# Reading a Nanobody Interface with Ribosomal Protein bS20

Let's begin with the surface our nanobody covers on the small ribosomal subunit protein bS20. It spans two helical stretches. One offers a small alanine and serine beside longer, polar side chains, and the other presents arginine, histidine and asparagine.

Here is the target: MANHKSALKAARQSVLKRQRNRAARTRMRGQIKKLRQAVASGDNKLAVELLAPTISLLDRSAQSGTIHRNTAGRTKSRLTRHVNNMAAPTTSA

And here is the starting nanobody: QVQLVESGGGLVQAGGTLKLSCAASGSVDRIYYMAWYRQAPGKQRELVASILDDGFIYYADSVKGRFTISKDNAENTLYLRMNSLKPEDTAVYYCKARLEEGGDGLAYWGQGTQVTVSS

The two are predicted to dock like this:
């Protein structure tokens, strides 16, 4: 079962897995940053457009183990509230 | 339930510097967004700079490179350092905060502080 070819394949697969995991975290963080930028700049339309894709990416990231499900849940809840606060109809004082 | 009090406005000559402060009190641990807005006579209130609770900062193009927003979390005070001031920066500057919970009614504003830049 274990031979030189199997050991070399396992080492290569381990390197590739680490690279994919790092890339997945970078993609997730980049998407969250885009949404936070829209919130901070007051770009209500963009923030609303980005919310669903960001939530979807967080769900997939939790499912794949890129982040813990509890972290994903807290992040989704906070981002959703932030966008809802800026997207809600404005009432003049 | 947040109170915001601005200070530090005044009269300054073009090219000068001012530092505005906004002291927050009340449910300050729930604040996730603070910002400076300004309103010149006859114009709409406009966003100048904002900061999120994770440190993410935005500047309007008209002030980028001249103004610096910062927050002292121990003092719960938002600052705006304004350098290279121009007469077109003349406005009432308002502090704004948004809290984690709620809809439209949870945005809080200060009373404003006047900044006047003379040529």
């Amino acid at each position: 079962m274990a031979n030189h070819k199997s050991a070399l394949k396992a080492a290569r697969q381990s390197v590739l897995k680490r690279q994919r995991n790092r890339a997945a975290r970078t993609r997730m963080r980049g998407q969250i940053k885009k949404l936070r930028q829209a919130v901070a700049s007051g770009d209500n339309k963009l923030a609303v457009e980005l919310l669903a894709p960001t939530i979807s990416l967080l769900d997939r990231s939790a499912q794949s183990g890129t982040i813990h499900r509890n972290t994903a849940g807290r992040t989704k809840s906070r981002l959703t509230r932030h966008v809802n606060n800026m997207a809600a109809p404005t009432t003049s004082a | 339930q947040v109170q915001l009090v601005e200070s530090g406005g005044g009269l300054v000559q073009a090219g000068g510097t001012l530092k505005l402060s906004c002291a927050a009190s009340g449910s300050v641990d729930r604040i996730y967004y603070m910002a400076w807005y300004r309103q010149a006579p006859g114009k709409q209130r406009e966003l100048v700079a904002s900061i999120l609770d994770d440190g993410f900062i935005y500047y309007a193009d008209s002030v980028k490179g001249r103004f610096t927003i910062s927050k002292d979390n121990a003092e719960n005070t938002l600052y705006l350092r304004m350098n290279s001031l121009k007469p077109e920066d003349t406005a009432v500057y308002y502090c704004k905060a948004r809290l984690e919970e709620g809809g439209d009614g949870l945005a809080y504003w200060g009373q404003g502080t006047q900044v006047t830049v003379s040529s």

All the structures and outcomes we discuss are a model's predictions, plausible but never measured. Numbering runs sequentially along each chain, without an antibody scheme.

Initially, the binder's CDR2 loop lies across target R36, Q37, A40 and S41, while CDR1 touches target A40 and H82, and CDR3 reaches target R78 and N85. Each variant is made from the best design so far, the parent. Residues belong to the binder unless marked as the target's.

## 1. Y32H

With Y32H, predicted binding is essentially unchanged. The smaller CDR1 ring rests on target N85 instead of H82, and D53 loses its salt bridge to target R78. We keep tyrosine.

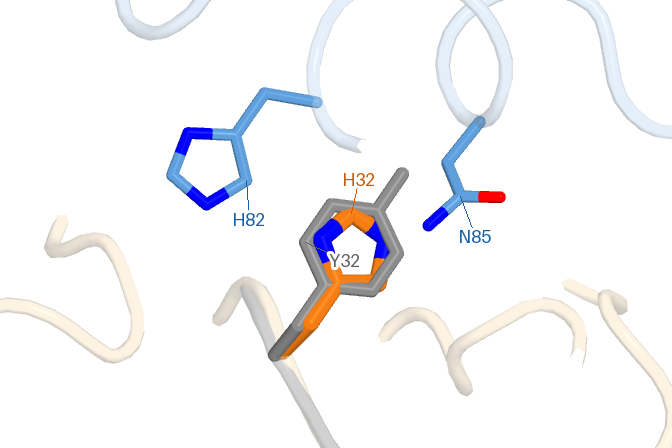
Y32H near target H82 and N85, with the old binder laid onto the new pose, the old side chain gray, the new orange and target residues blue. The close-ups each come from a single predicted structure, whose polar contacts are dashed; a bond that most other predictions lack is treated as absent in the text.

## 2. Y33R

Y33R is predicted to stabilize the complex greatly. Tyrosine packs against target A40, whereas arginine hydrogen-bonds to its backbone, suggesting that this spot suits a long, flexible donor. Elsewhere, L52, R98 and W109 pick up target H82, A88 and S92, respectively. This becomes the parent.

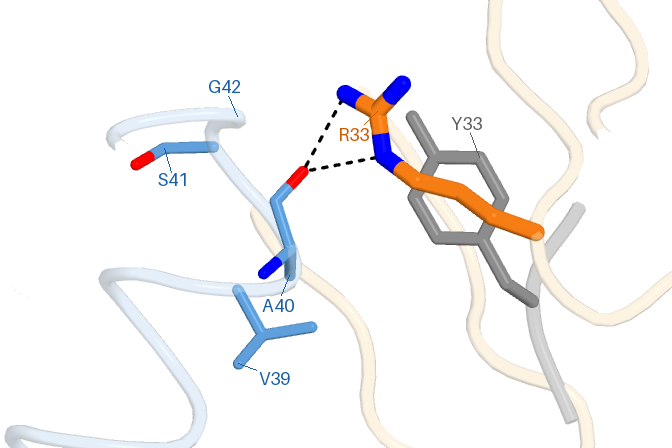
Y33R beside target V39, A40, S41 and G42.

## 3. Y58R/E101L/L106G/A107L

By the model, Y58R/E101L/L106G/A107L is far less likely to bind. In the parent, Y58 covers target A40 and S41, and the three CDR3 residues meet target N85, T91 and T90. The variant cannot be placed reliably, so we discard it without blaming any one mutation.

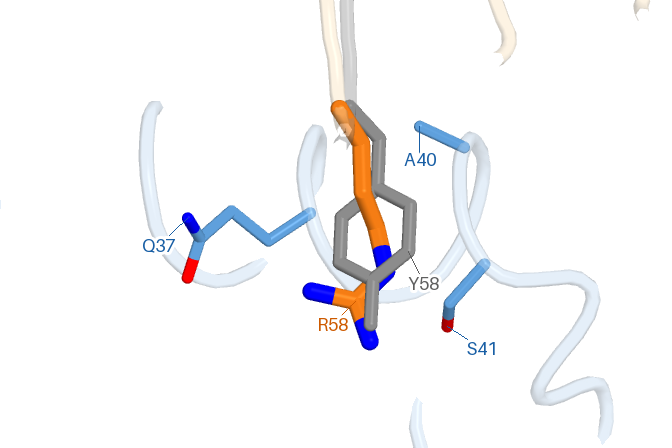
Y58R with target Q37, A40 and S41.

## 4. Y58N/G105M

Predicted affinity falls with Y58N/G105M. Asparagine retains tyrosine's contacts with target A40 and S41, and methionine reaches target N85. However, E101 loses its backbone hydrogen bond there, and D53 its salt bridge to target R81. Those losses may outweigh the gains, and the parent stays.

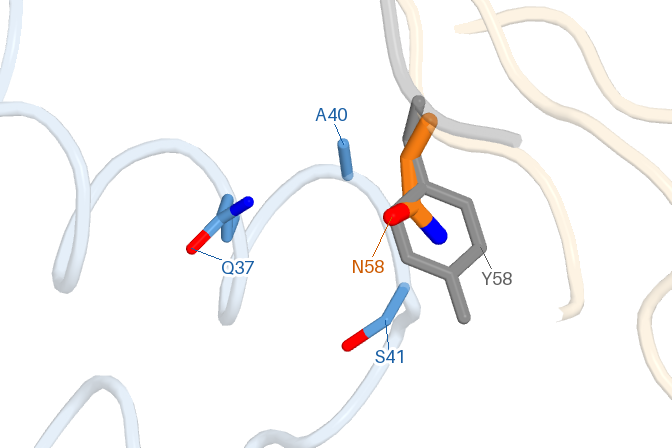
Y58N near target Q37, A40 and S41.

## 5. Y32Q

Y32Q is computed to be unfavorable, so we leave it behind. Glutamine keeps the packing on target N85, hydrogen-bonds to it and also touches target H82. The cost may lie farther away, where R98 and W109 release target A88 and S92.

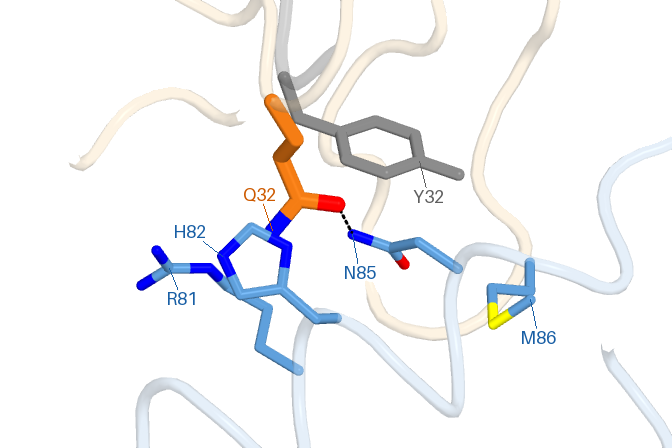
Y32Q among target R81, H82, N85 and M86.

## 6. F56T/L99G/G105P/L106Y

Predicted binding is improved by F56T/L99G/G105P/L106Y. In CDR2, threonine keeps target R36 and Q37 but gives up A40. In CDR3, proline settles on target N85, position 99 still has no lasting contact, and tyrosine only grazes target T91, where leucine packs. Proline may stiffen the loop, but we cannot separate the effects. All four carry forward.

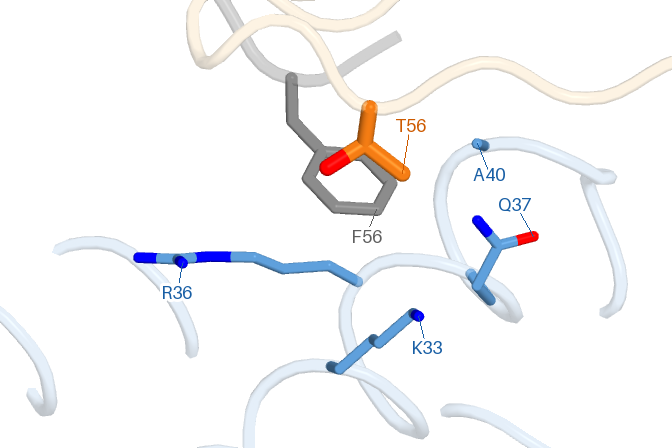
F56T alongside target K33, R36, Q37 and A40.

## 7. R33L

R33L is predicted to destabilize the complex. Arginine hydrogen-bonds to the backbone of target V39 and A40, while leucine's side chain has no donor and merely brushes A40. That supports our reading of this site as a polar anchor, and arginine stays.

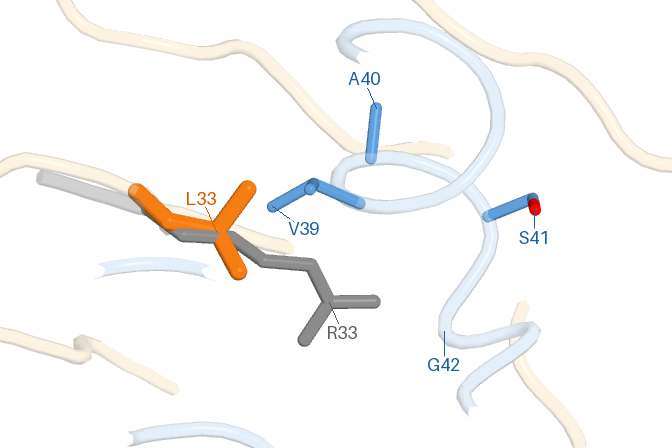
R33L beside target V39, A40, S41 and G42.

## 8. P105L

With P105L, predicted affinity falls. Both side chains lie against target N85, but I57 loses its backbone hydrogen bond to target Q37, and Y108 leaves target S92. We keep proline, whose rigidity perhaps matters more than added bulk.

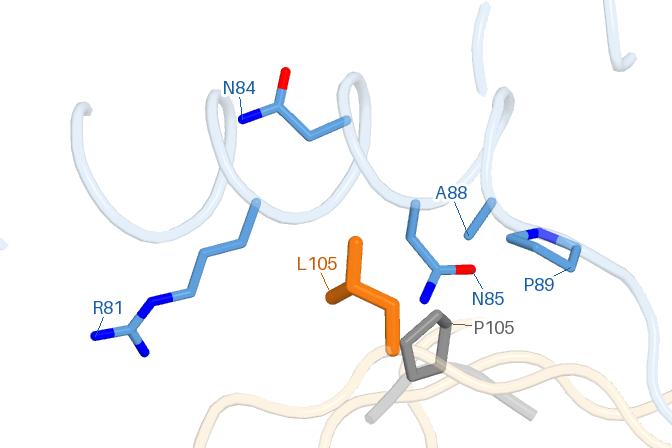
P105L near target N84, N85, A88 and P89.

## 9. S50L/L52P

S50L/L52P is computed to be strongly unfavorable, and no dependable pose emerges. Leucine removes the hydroxyl that bonds to the backbone of target A40. Proline replaces a side chain covering target R36, V39 and A40, and might distort CDR2. Neither is kept.

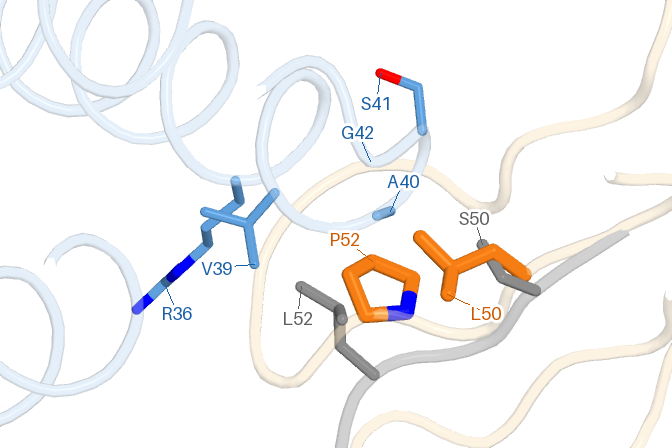
S50L/L52P laid onto the earlier design's pose, near target R36, V39 and A40.

## 10. R98V/A107Y

Predicted binding is sharply reduced by R98V/A107Y. The parent's R98 bonds to the backbone of target N85, which valine's side chain cannot do, and its small A107 rests on target T90, where tyrosine might crowd. With the new pose uncertain, both explanations are tentative. The parent stands.

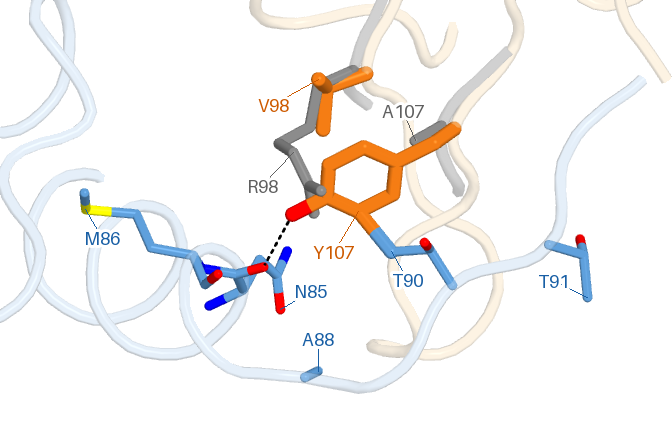
R98V/A107Y with target N85, M86, A88 and T90.

## 11. L52F/D54W/T56E/I57Y

The model makes L52F/D54W/T56E/I57Y much less likely to bind. These mutations rewrite the CDR2 face over target R36, Q37, V39 and A40, removing the D54 salt bridge to target R36. Three new aromatic residues may be too bulky, though we have no trustworthy pose to check. We drop them all.

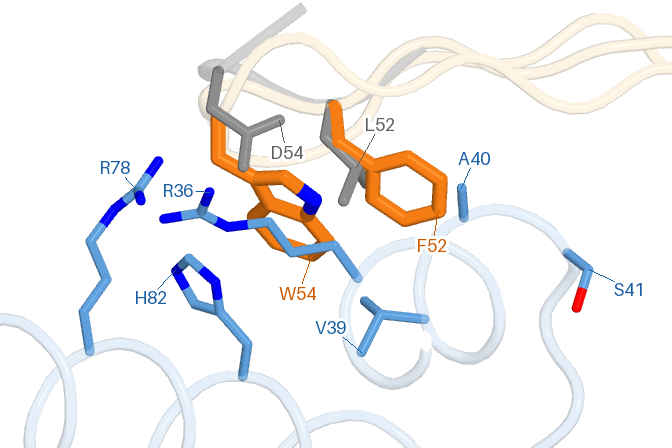
L52F/D54W laid onto the earlier design's pose, near target R36, V39, A40 and H82.

## 12. R30K/Y32L/L52I/D53Y

For R30K/Y32L/L52I/D53Y, predicted affinity falls steeply, and the parent remains. Lysine preserves a positive charge that sits near target R81, while D53Y removes the acid paired with target R78. The side chains on target H82 and A40 also change. The variant's placement is too uncertain to reveal which matters.

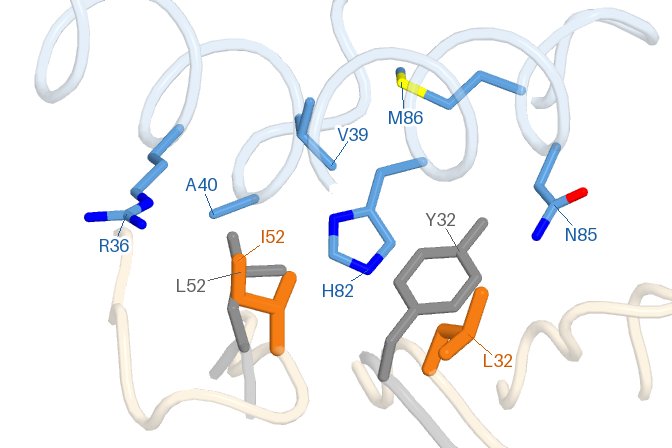
Y32L/L52I among target R36, A40, H82 and N85.

## 13. T56Y/R98Y

T56Y/R98Y is predicted to destabilize the complex severely. Y56 touches target Q37 and A40 but leaves R36, and neighboring I57 loses its bond to target Q37. Y98 only skims target N85, whose backbone arginine engages. Weakening both loops plausibly explains the result, and we keep the parent.

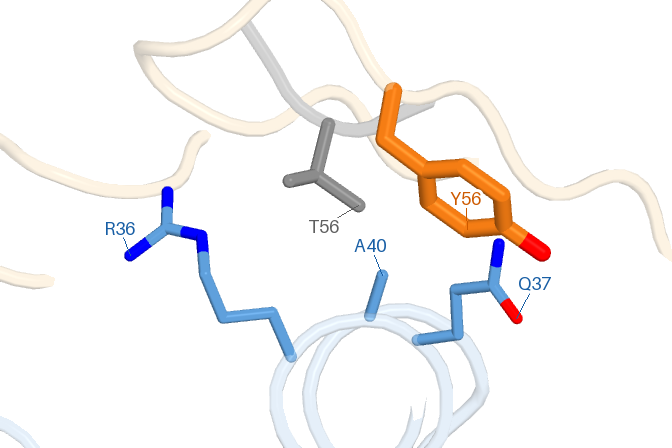
T56Y beside target R36, Q37 and A40.

## 14. Y58V

Y58V leaves predicted binding about the same. Valine still covers target A40 and S41 and adds Q37, although I57 loses its backbone bond there. The aromatic ring seems dispensable, but without a clear gain, tyrosine stays.

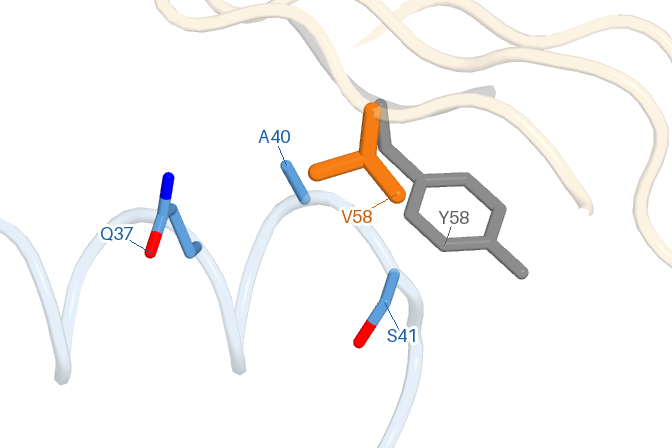
Y58V with target Q37, A40 and S41.

## 15. Y32L/D104R

Predicted affinity rises with Y32L/D104R. Where tyrosine touches target H82, leucine spans target R81, H82 and N85. D53 and R98 also gain hydrogen bonds to target H82 and N85, respectively. Position 104 has no persistent contact before or after, so leucine's fit is the likelier cause, though the charge reversal could contribute. Both enter the parent.

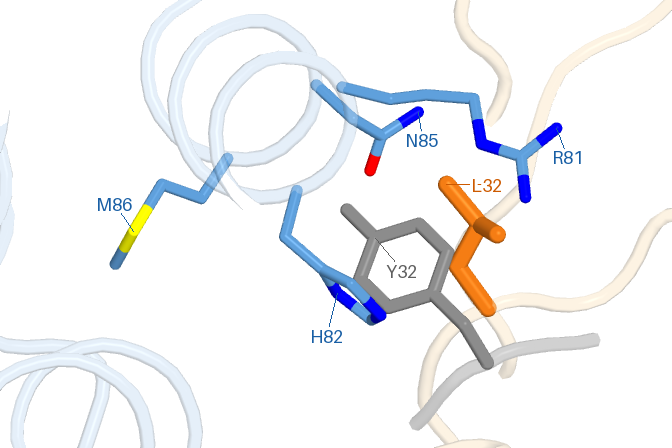
Y32L among target R81, H82, N85 and M86.

## 16. L32E/S50T/Y106K/A107R

L32E/S50T/Y106K/A107R is computed to be highly unfavorable. Charges replace L32 on the target's helix, A107 on target T90 and the lightly engaged Y106, while threonine adds a methyl near target A40. Disrupted packing is possible, but no reliable structure shows it. We set this variant aside.

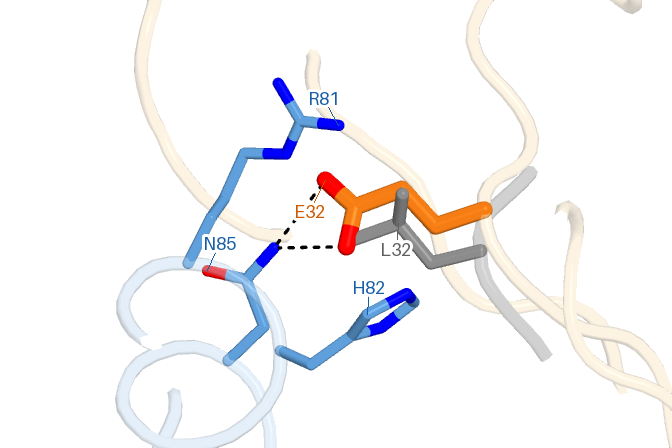
L32E near target R81, H82 and N85.

## 17. R98D

R98D is less likely to bind, by the model. Arginine hydrogen-bonds to target N85 and the backbone of A88, and leans on target M86. Aspartate hardly reaches target N85, probably because it is short and lacks arginine's donors. We retain arginine.

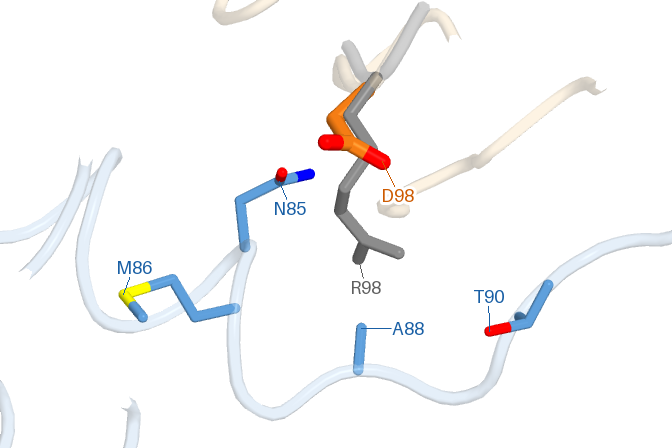
R98D beside target N85, M86, A88 and T90.

## 18. L32I/S50I/T56I/A107E

With L32I/S50I/T56I/A107E, predicted binding is greatly reduced. Isoleucines reshape the side chains facing target H82 and R36 and remove the hydroxyl bonded to target A40, while glutamate puts charge beside target T90. Lacking a credible pose, we cannot apportion the damage. The parent holds.

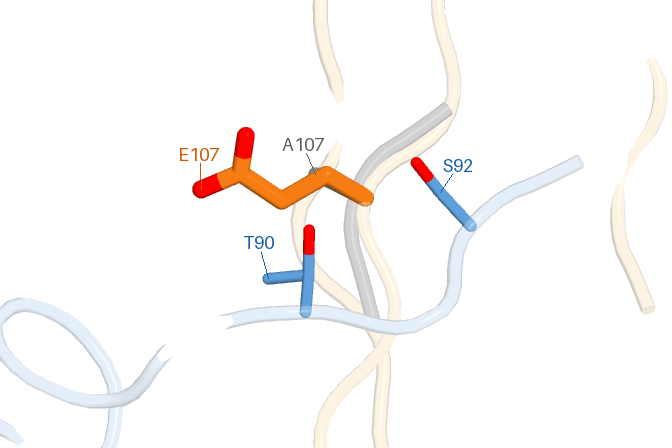
A107E laid onto the earlier design's pose, near target T90 and S92.

## What this target wants

Our best design carries Y32L/Y33R/F56T/L99G/D104R/G105P/L106Y. Its interface is modelled with confidence, and its predicted binding is far better than the starting nanobody's.

Here is its sequence: QVQLVESGGGLVQAGGTLKLSCAASGSVDRILRMAWYRQAPGKQRELVASILDDGTIYYADSVKGRFTISKDNAENTLYLRMNSLKPEDTAVYYCKARGEEGGRPYAYWGQGTQVTVSS

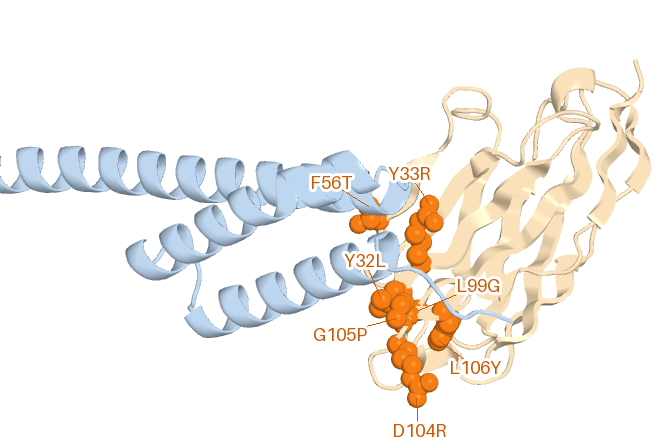
The final complex, with the target pale blue, the binder pale orange and side chains that differ from the start as orange spheres.

The predictions favor side chains that donate hydrogen bonds to the target's backbone: R33 and S50 around target V39 and A40, and R98 at target N85 and A88. Single mutations support both arginines, whereas S50 changes only in combinations.

Around these anchors, they favor medium-sized hydrophobic residues, with L32 against target R81, H82 and N85, and L52 linking target V39 and A40 to H82. The acids D54 and E100 complement target R36 and R81, and D53 bonds to target H82. Proline suits position 105, small A107 fits against target T90, and position 58 accepts tyrosine or valine.

By the model, we should avoid removing the donors at 33 and 98, and be wary of combinations that add bulk at 50, 52 or 107. And as Y32Q shows, an extra hydrogen bond has to be weighed against what the rest of the interface loses.